# Side-chain swaps in an antibody Fv against an ABM domain-containing protein

The target is an ABM domain-containing protein: MAVVMTFVWPEITPELYDTARKRVRWEDESPDGCVLHAAWFTADGLNVLDIWESEEHFARFIAGRIEPVLKGELGVKSDPQPEFFPLHRRFVAPGVSGAA

The starting Fv, with each chain numbered sequentially: VH: DVQLQESGPSLVKPSQTLSLTCSVTGDSISRGLWSWIRKFPGNRLEYMGYVLYKGWTFYNPSLKSRISITRDTSKNQYYLDLNSVTTEDTATYYCANLNKGYWGQGTLVTVSA VL: DIVLTQSPATLSVTPGNSVSLSCRASQSVLDQLHWYQQKSHESPRLLIKAASERASGIPSRFSGSGSGTDFTLSINSVETEDFGMYFCQQSYDFPWTFGGGTKLEIK

Predicted complex (target, then binder):
Amino acid sequence: MAVVMTFVWPEITPELYDTARKRVRWEDESPDGCVLHAAWFTADGLNVLDIWESEEHFARFIAGRIEPVLKGELGVKSDPQPEFFPLHRRFVAPGVSGAA
Amino acid sequence: DVQLQESGPSLVKPSQTLSLTCSVTGDSISRGLWSWIRKFPGNRLEYMGYVLYKGWTFYNPSLKSRISITRDTSKNQYYLDLNSVTTEDTATYYCANLNKGYWGQGTLVTVSA
Amino acid sequence: DIVLTQSPATLSVTPGNSVSLSCRASQSVLDQLHWYQQKSHESPRLLIKAASERASGIPSRFSGSGSGTDFTLSINSVETEDFGMYFCQQSYDFPWTFGGGTKLEIK
């Protein structure tokens, strides 16, 4: 069952996010089970809204690809606190394509 | 200053459960990814599995349902249970946080009748 | 599983000379390939992360290169403390796997 996932991550700045994106390359080498990723910044830090085929797909992506970069290379200390909800419906407007 | 220390029996009989403890000081196991790795005679290394923040676990399919990794964050310890061992499970067992470069000293476990 | 093949199995070298160790992956691991040193009776030590980045405290005589499937660890002017086992490890796909190792020994 696909899931909606969200978190807020105070430690992650726009620069750190962009560095991680380039290092992990999740847009070029899409992780198994990733359906949608949206990220924005507020005063509280990085905000993420994802859709995944399952929570396990997200956990494996974090362990295999994100943790080595964020913790191993970039010195990030904290973890996000993701919450997961069942996906009720997904709609993407016609003409919308991948990374922007 | 981070230290990881494996503890548990050095000799286990076939068909029993191998149980090991990793005690961590200088960092919190409630954060990041904490692993068990073993080295067989002949220098072959095998990644056994992990426990990640939020309590997620991964187990190497080669170990199927024989492996369990758990943790007690109040003691800052995490654990390995490997069921139904055979002599082929004789190895040096390490706890590790590979992303931060932390390794325990390793503990040799011999499985012998 | 992603298989990492290291060559040669044993490399004999006179201190002061330079060497290269090879690791080949059965499929692309991008740059998610790491190098470890393990001396007798010690735990592995991280040398190179992400194919080319030296870990903290690692001497500049160690360097890594490669991406995709073919990776090289180079040691310029080998010192006597460098003898031991060298392993590559991929973190691209679970289960994470290690190469079979290269033993670096004195000639």

All structures and binding effects here are model predictions, and experiments might show something different.

## Step 1: heavy-chain W56F

The W56F variant is predicted to be a much worse binder than the starting design, which remains the incumbent. Heavy-chain Trp56, in CDR-H2, hydrogen-bonds to target Glu55 and lies against target Phe58, Ala59, Pro82 and Phe84. Phenylalanine has a smaller ring and no hydrogen-bond donor, but the variant cannot be placed reliably on the target, so neither difference can be named as the cause.

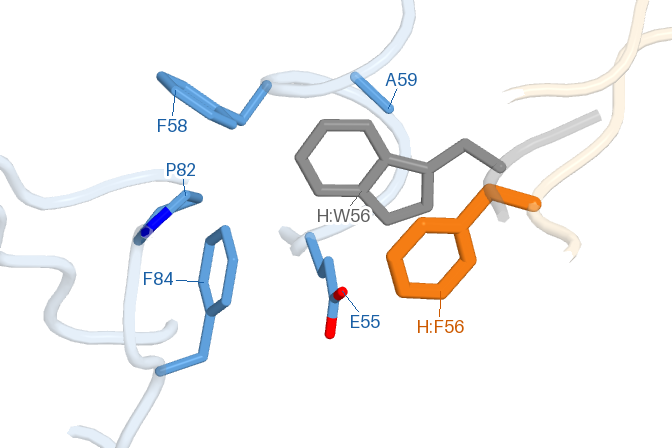
Heavy-chain W56F laid onto the earlier design's pose, with the old side chain gray, the new one orange, and target Glu55, Phe58, Ala59, Pro82 and Phe84 blue. Dashes in these pictures mark polar contacts in a single prediction; only those that persist from model to model count as bonds in the text.

## Step 2: heavy-chain S30T

Taken on its own, S30T appears to disfavor predicted binding and is dropped. Heavy-chain Ser30, in CDR-H1, only grazes target Asp79. Threonine keeps the hydroxyl and adds a methyl group, yet the modelled complex becomes uncertain. So faint a contact does not explain the loss.

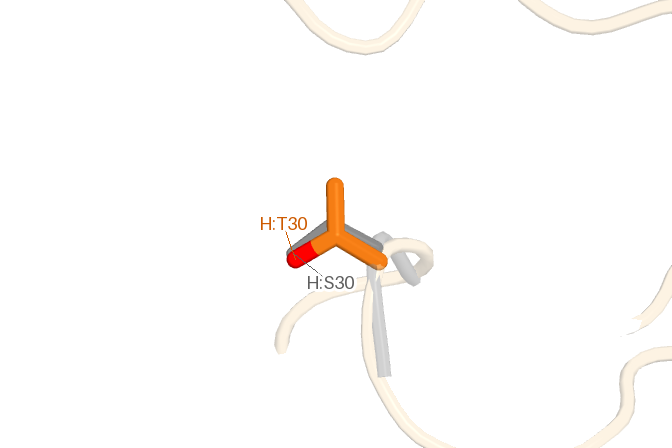
Heavy-chain S30T, with no target residue near enough to be drawn.

## Step 3: heavy-chain L52A

The predicted consequence of L52A is greatly weakened binding, so leucine stays. Heavy-chain Leu52, in CDR-H2, rests on Ile62, Ala63 and Glu67 along a target helix. The alanine variant has no dependable placement; a lone methyl group is probably too short to cover this largely nonpolar patch.

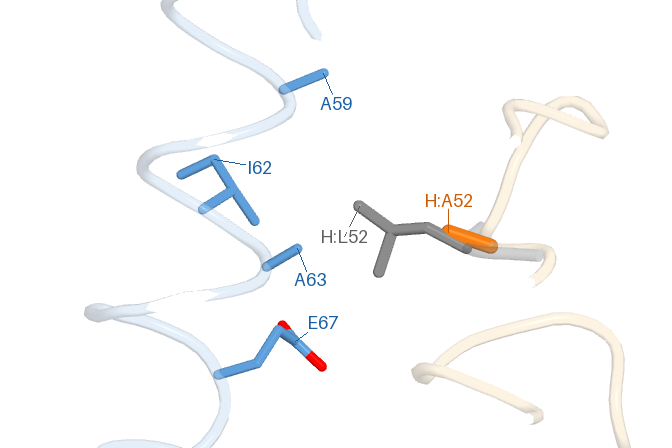
Heavy-chain L52A laid onto the earlier design's pose, beside target Ala59, Ile62, Ala63 and Glu67.

## Step 4: heavy-chain Y50L

With Y50L, the modelled interaction is reinforced, and the variant becomes the incumbent. Heavy-chain Tyr50, in CDR-H2, sits against target Ala63, whereas leucine only brushes it. The contacts alone do not account for the gain, though a smaller, still nonpolar side chain may let the target helix settle more comfortably.

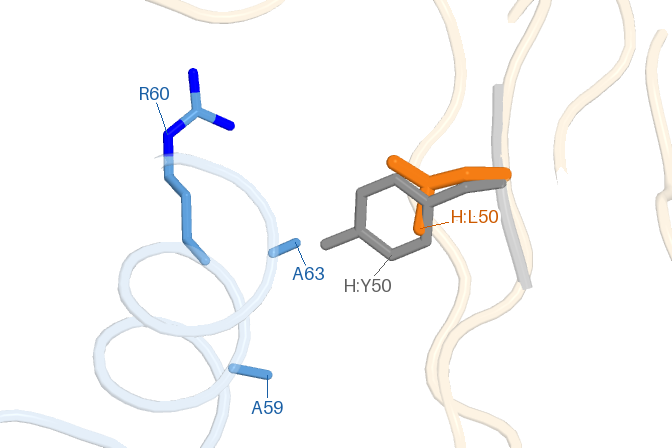
Heavy-chain Y50L near target Ala59, Arg60 and Ala63.

## Step 5: heavy-chain N99F

N99F is predicted to strengthen binding to the target and joins Y50L in the incumbent. Heavy-chain Asn99, in CDR-H3, touches target Glu67 and Pro68. Phenylalanine keeps both and extends to target Lys71 and Gly72. Light-chain Trp96 also gains target Pro68, while heavy-chain Phe58 loses target Glu56. The ring plausibly suits this stretch because proline, glycine and the stem of a lysine all offer carbon surface to cover.

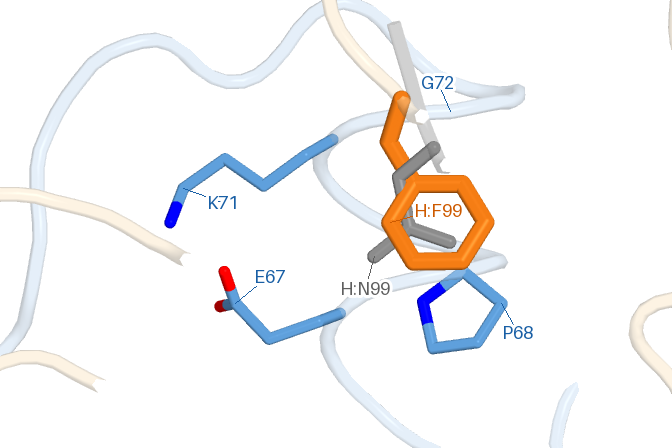
Heavy-chain N99F with target Glu67, Pro68, Lys71 and Gly72.

## Step 6: heavy-chain F99Y

The F99Y variant looks like a worse binder than the incumbent in the prediction, so Phe99 stays. Tyrosine holds target Glu67 and Pro68 but gives up Lys71 and Gly72. Among other shifts, heavy-chain Leu50 leaves target Ala63 and light-chain Trp96 leaves target Pro68. The added hydroxyl finds no hydrogen bond on the target and may keep the ring from seating as before.

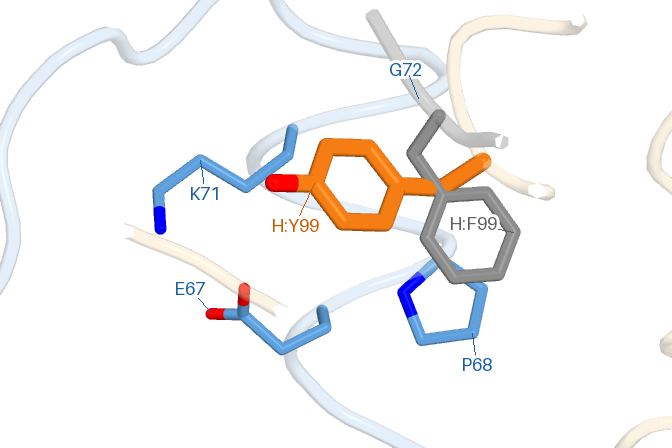
Heavy-chain F99Y with target Glu67, Pro68, Lys71 and Gly72.

## Step 7: heavy-chain L52I

By itself, L52I appears to disfavor modelled binding strongly and is not kept. Where leucine fits against target Ile62, Ala63 and Glu67, its isomer yields no trustworthy complex. Isoleucine is equally large and similarly hydrophobic but branches next to the backbone, which suggests that shape matters here as well as size.

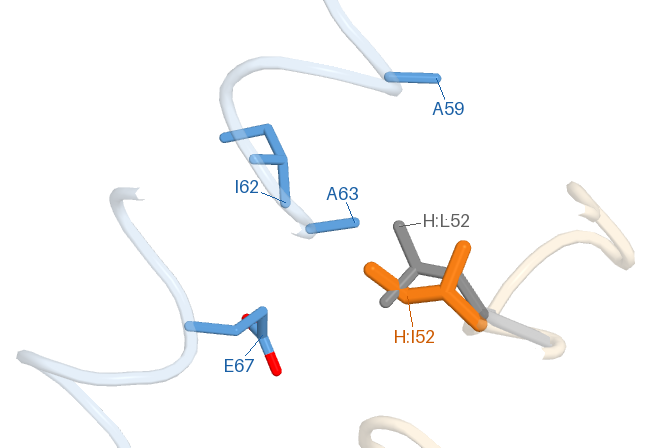
Heavy-chain L52I beside target Ala59, Ile62, Ala63 and Glu67.

## Step 8: heavy-chain L52W

The expected consequence of L52W is sharply weakened binding, and the incumbent stands. Tryptophan retains target Ile62 and Glu67 but trades Ala63 for Ala59. Next door, heavy-chain Tyr53 slips from target Ile62 and Asp79 to Pro82, which heavy-chain Lys54 loses. The bulky ring seems to displace its neighbors in the loop.

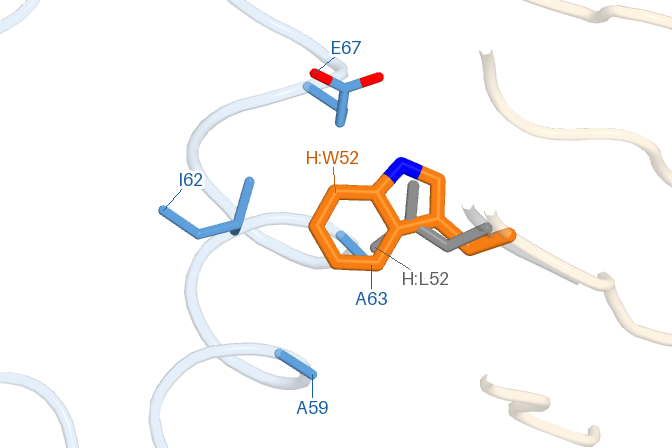
Heavy-chain L52W beside target Ala59, Ile62, Ala63 and Glu67.

## Step 9: heavy-chain F58R

With F58R, the predicted interaction is severely undermined, and the swap is discarded. Heavy-chain Phe58, in CDR-H2, covers target Ala59, Arg60 and Ala63. Arginine would bring a positive charge to a pair of alanines and close to another arginine. That is a plausible mismatch, although the variant's position is too uncertain to confirm it.

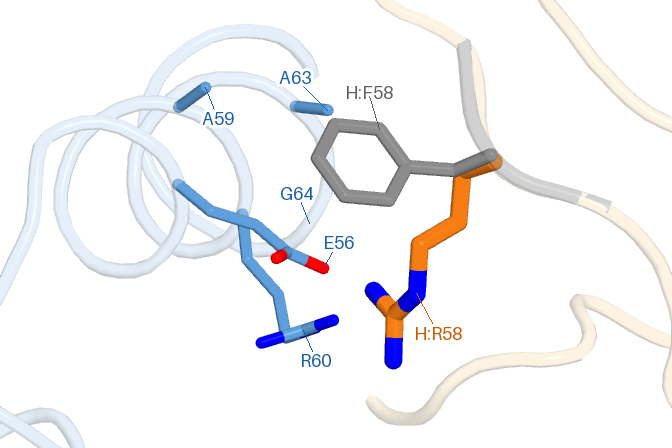
Heavy-chain F58R laid onto the earlier design's pose, near target Glu56, Ala59, Arg60, Ala63 and Gly64.

## Step 10: light-chain L30E

L30E weakens computed binding to the target and is not carried forward. Light-chain Leu30, in CDR-L1, leans on target Arg25. Glutamate forms a salt bridge with that arginine but also comes close to the negative charge of target Glu29. Repulsion and the cost of shedding water may outweigh the new ion pair.

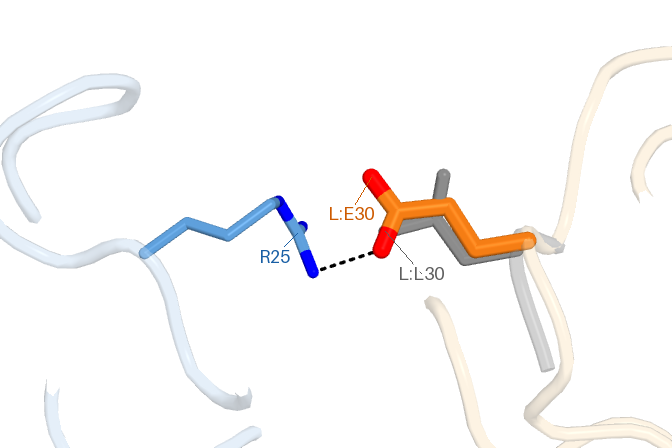
Light-chain L30E with target Arg25.

## Step 11: heavy-chain Y53V

The Y53V variant is predicted to bind far worse than the incumbent, so Tyr53 stays. This CDR-H2 tyrosine spans target Ile62, Asp79 and Pro80, while valine reaches only Asp79. Heavy-chain Lys54 gains a hydrogen bond to the backbone of target Pro82, but heavy-chain Leu50, Leu52 and Phe99 each lose some contact with the helix. Valine is probably too short to link the target's helix and loop.

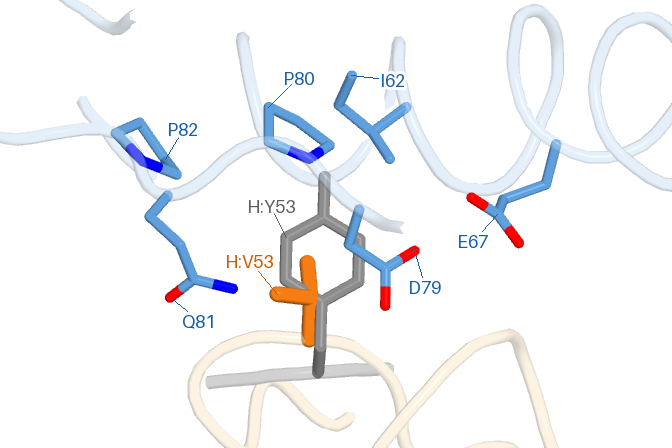
Heavy-chain Y53V near target Ile62, Glu67, Asp79, Pro80, Gln81 and Pro82.

## Step 12: heavy-chain W56I

Taken on its own, W56I appears neutral for predicted binding, and the incumbent is retained. Isoleucine touches only target Ala59, giving up tryptophan's hydrogen bond to Glu55 and its contacts with target Phe58 and Phe84. Heavy-chain Leu52 moves from target Ile62 and Glu67 to Ala59. Heavy-chain Gly32 loses its backbone hydrogen bond to target Asp79, while heavy-chain Arg31 picks up Asp79 and Gln81. This rearrangement may offset what the tryptophan supplied.

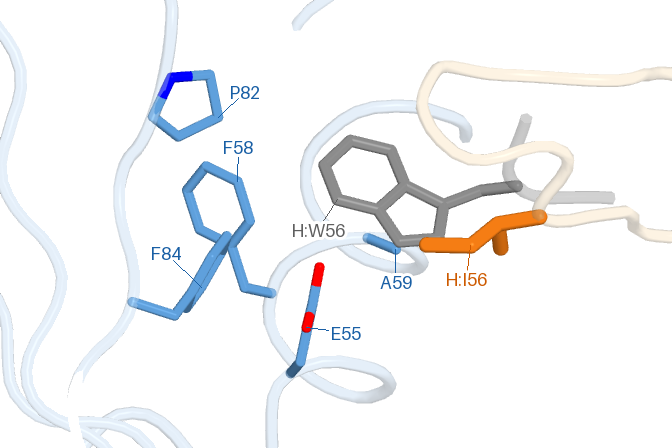
Heavy-chain W56I near target Glu55, Phe58, Ala59, Pro82 and Phe84.

## Step 13: heavy-chain W56M

The modelled consequence of W56M is roughly preserved binding, which leaves the incumbent in place. Methionine lies against target Glu55 and Ala59 without tryptophan's hydrogen bond. The surroundings shift much as with isoleucine, and heavy-chain Arg31 now also hydrogen-bonds to target Gln81. In this background, the tryptophan seems dispensable.

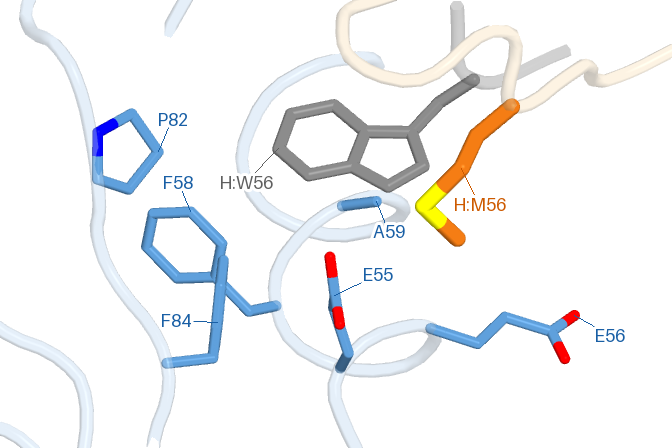
Heavy-chain W56M near target Glu55, Glu56, Phe58, Ala59, Pro82 and Phe84.

## Step 14: heavy-chain Y53H

With Y53H, the computed interaction is badly undermined, and the swap is dropped. Histidine keeps target Asp79 and Pro80, even hydrogen-bonding to the Pro80 backbone, but misses Ile62. Farther away, heavy-chain Phe99 loses target Lys71 and Gly72, and light-chain Trp96 loses target Pro68. A new hydrogen bond apparently cannot replace the larger ring's nonpolar reach.

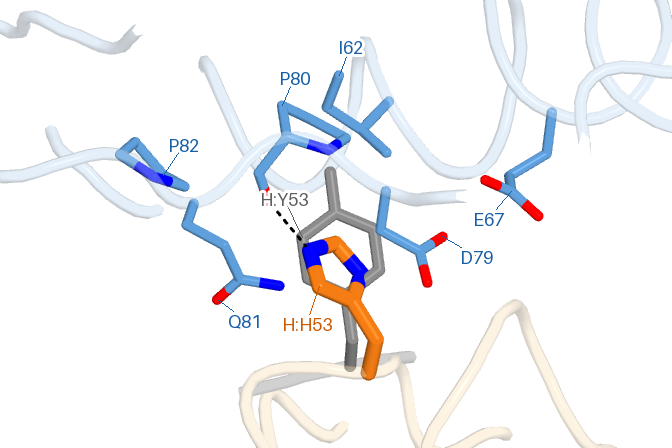
Heavy-chain Y53H near target Ile62, Glu67, Asp79, Pro80, Gln81 and Pro82.

## Step 15: heavy-chain Y53N

Y53N is expected to weaken binding to the target greatly, and tyrosine again stays. No reliable complex emerges to compare with tyrosine's span across target Ile62, Asp79 and Pro80. Like valine and histidine, asparagine is smaller than tyrosine, so insufficient reach could explain all these losses.

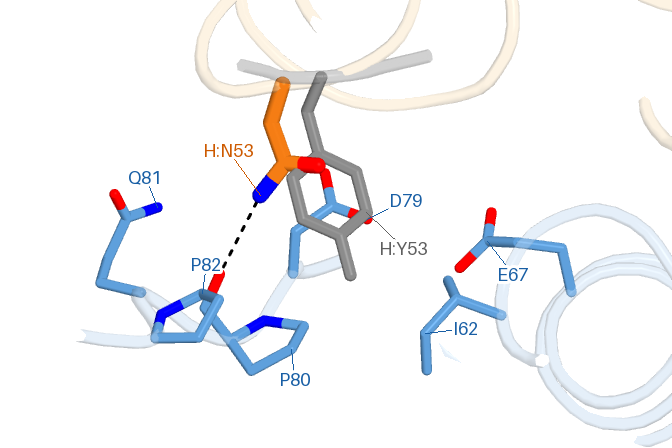
Heavy-chain Y53N near target Ile62, Glu67, Asp79, Pro80, Gln81 and Pro82.

## Step 16: heavy-chain L50K

In the prediction, the L50K variant looks like a much worse binder than the incumbent, so Leu50 remains. Lysine keeps leucine's contact with target Ala63 and adds a hydrogen bond to its backbone. However, heavy-chain Leu33 loses that alanine, and heavy-chain Leu52 loses target Ile62 and Glu67. A charge in this nonpolar cluster probably costs more than the hydrogen bond returns.

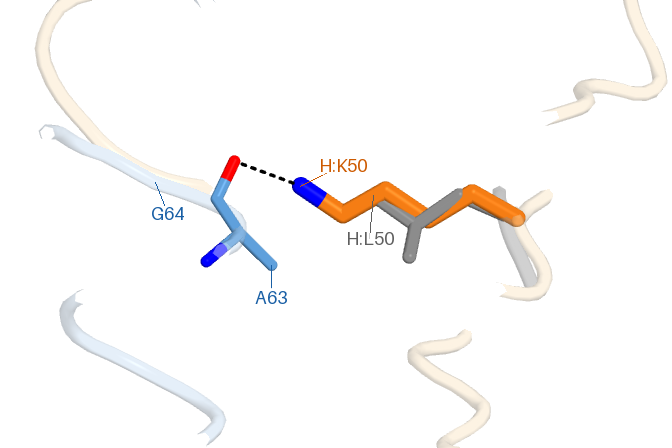
Heavy-chain L50K with target Ala63 and Gly64.

## Step 17: heavy-chain W56F

Made on the incumbent, W56F appears to favor predicted binding and is carried forward. Phenylalanine rests on target Glu55, Glu56 and Ala59, giving up the Glu55 hydrogen bond and target Phe58 and Phe84. Heavy-chain Tyr53 leaves target Ile62 and takes over hydrogen bonding to Glu55. Heavy-chain Arg31 meets target Asp79 as heavy-chain Gly32 releases it, and heavy-chain Leu52 trades target Glu67 for Ala59.

The same swap brought a large predicted loss in step 1. The backgrounds differ by Y50L and N99F, which may let the loop adopt this new arrangement, but no variant shows whether one or both are needed.

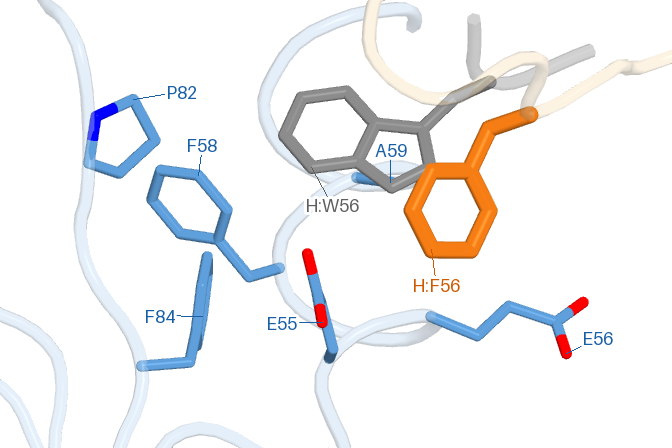
Heavy-chain W56F near target Glu55, Glu56, Phe58, Ala59, Pro82 and Phe84.

## Step 18: heavy-chain K100R

The predicted consequence of K100R is essentially preserved binding, and the incumbent keeps its lysine. Heavy-chain Lys100, in CDR-H3, touches target Lys71 and Lys77 and hydrogen-bonds to the Lys77 backbone. Arginine retains only Lys71, which suggests that the link to Lys77 contributes little.

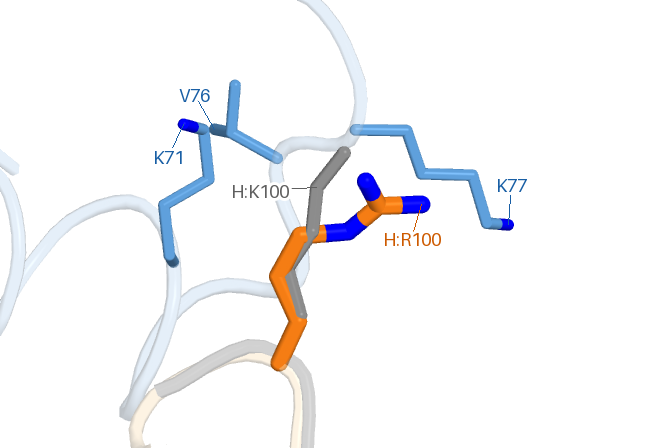
Heavy-chain K100R near target Lys71, Val76 and Lys77.

## The resulting design

The best design overall comes from step 17 and carries heavy-chain Y50L, W56F and N99F. It is predicted to bind far better than the start, with a confidently modelled interface.

Its sequence: VH: DVQLQESGPSLVKPSQTLSLTCSVTGDSISRGLWSWIRKFPGNRLEYMGLVLYKGFTFYNPSLKSRISITRDTSKNQYYLDLNSVTTEDTATYYCANLFKGYWGQGTLVTVSA VL: DIVLTQSPATLSVTPGNSVSLSCRASQSVLDQLHWYQQKSHESPRLLIKAASERASGIPSRFSGSGSGTDFTLSINSVETEDFGMYFCQQSYDFPWTFGGGTKLEIK

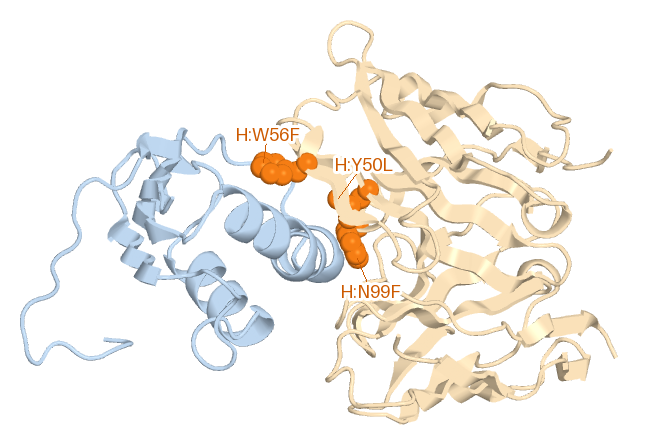
The whole final complex, with the target pale blue, the binder pale orange, and side chains that differ from the start as orange spheres.

## What this target wants from a binder

The predictions favor close-fitting nonpolar side chains along the target's helical surface from Ala59 to Gly72. Around target Ala63, they prefer leucine at heavy-chain positions 50 and 52 and phenylalanine at 58. Position 52 is especially particular, accepting none of the smaller, larger or differently branched residues tried. Over target Glu67, Pro68, Lys71 and Gly72, phenylalanine at heavy-chain 99 does better than asparagine or tyrosine.

Tyrosine is favored at heavy-chain 53, where it ends up hydrogen-bonding to target Glu55 and touching target Phe58 and Phe84, although its replacements were all tried before that shift. Heavy-chain 56 accepts several hydrophobic residues and does best with phenylalanine once Leu50 and Phe99 are present. Heavy-chain 100 takes lysine or arginine. The light chain adds Trp96 against target Ala63, Gly64 and Pro68, and a salt bridge from Asp31 to target Arg23, neither tested by a swap.

The predictions argue against positive charge at heavy-chain 50 or 58, smaller residues at heavy-chain 53, threonine at heavy-chain 30, and glutamate at light-chain 30 near target Glu29. They also disfavor gaining a hydrogen bond or salt bridge at the price of lost nonpolar contact or a nearby like charge.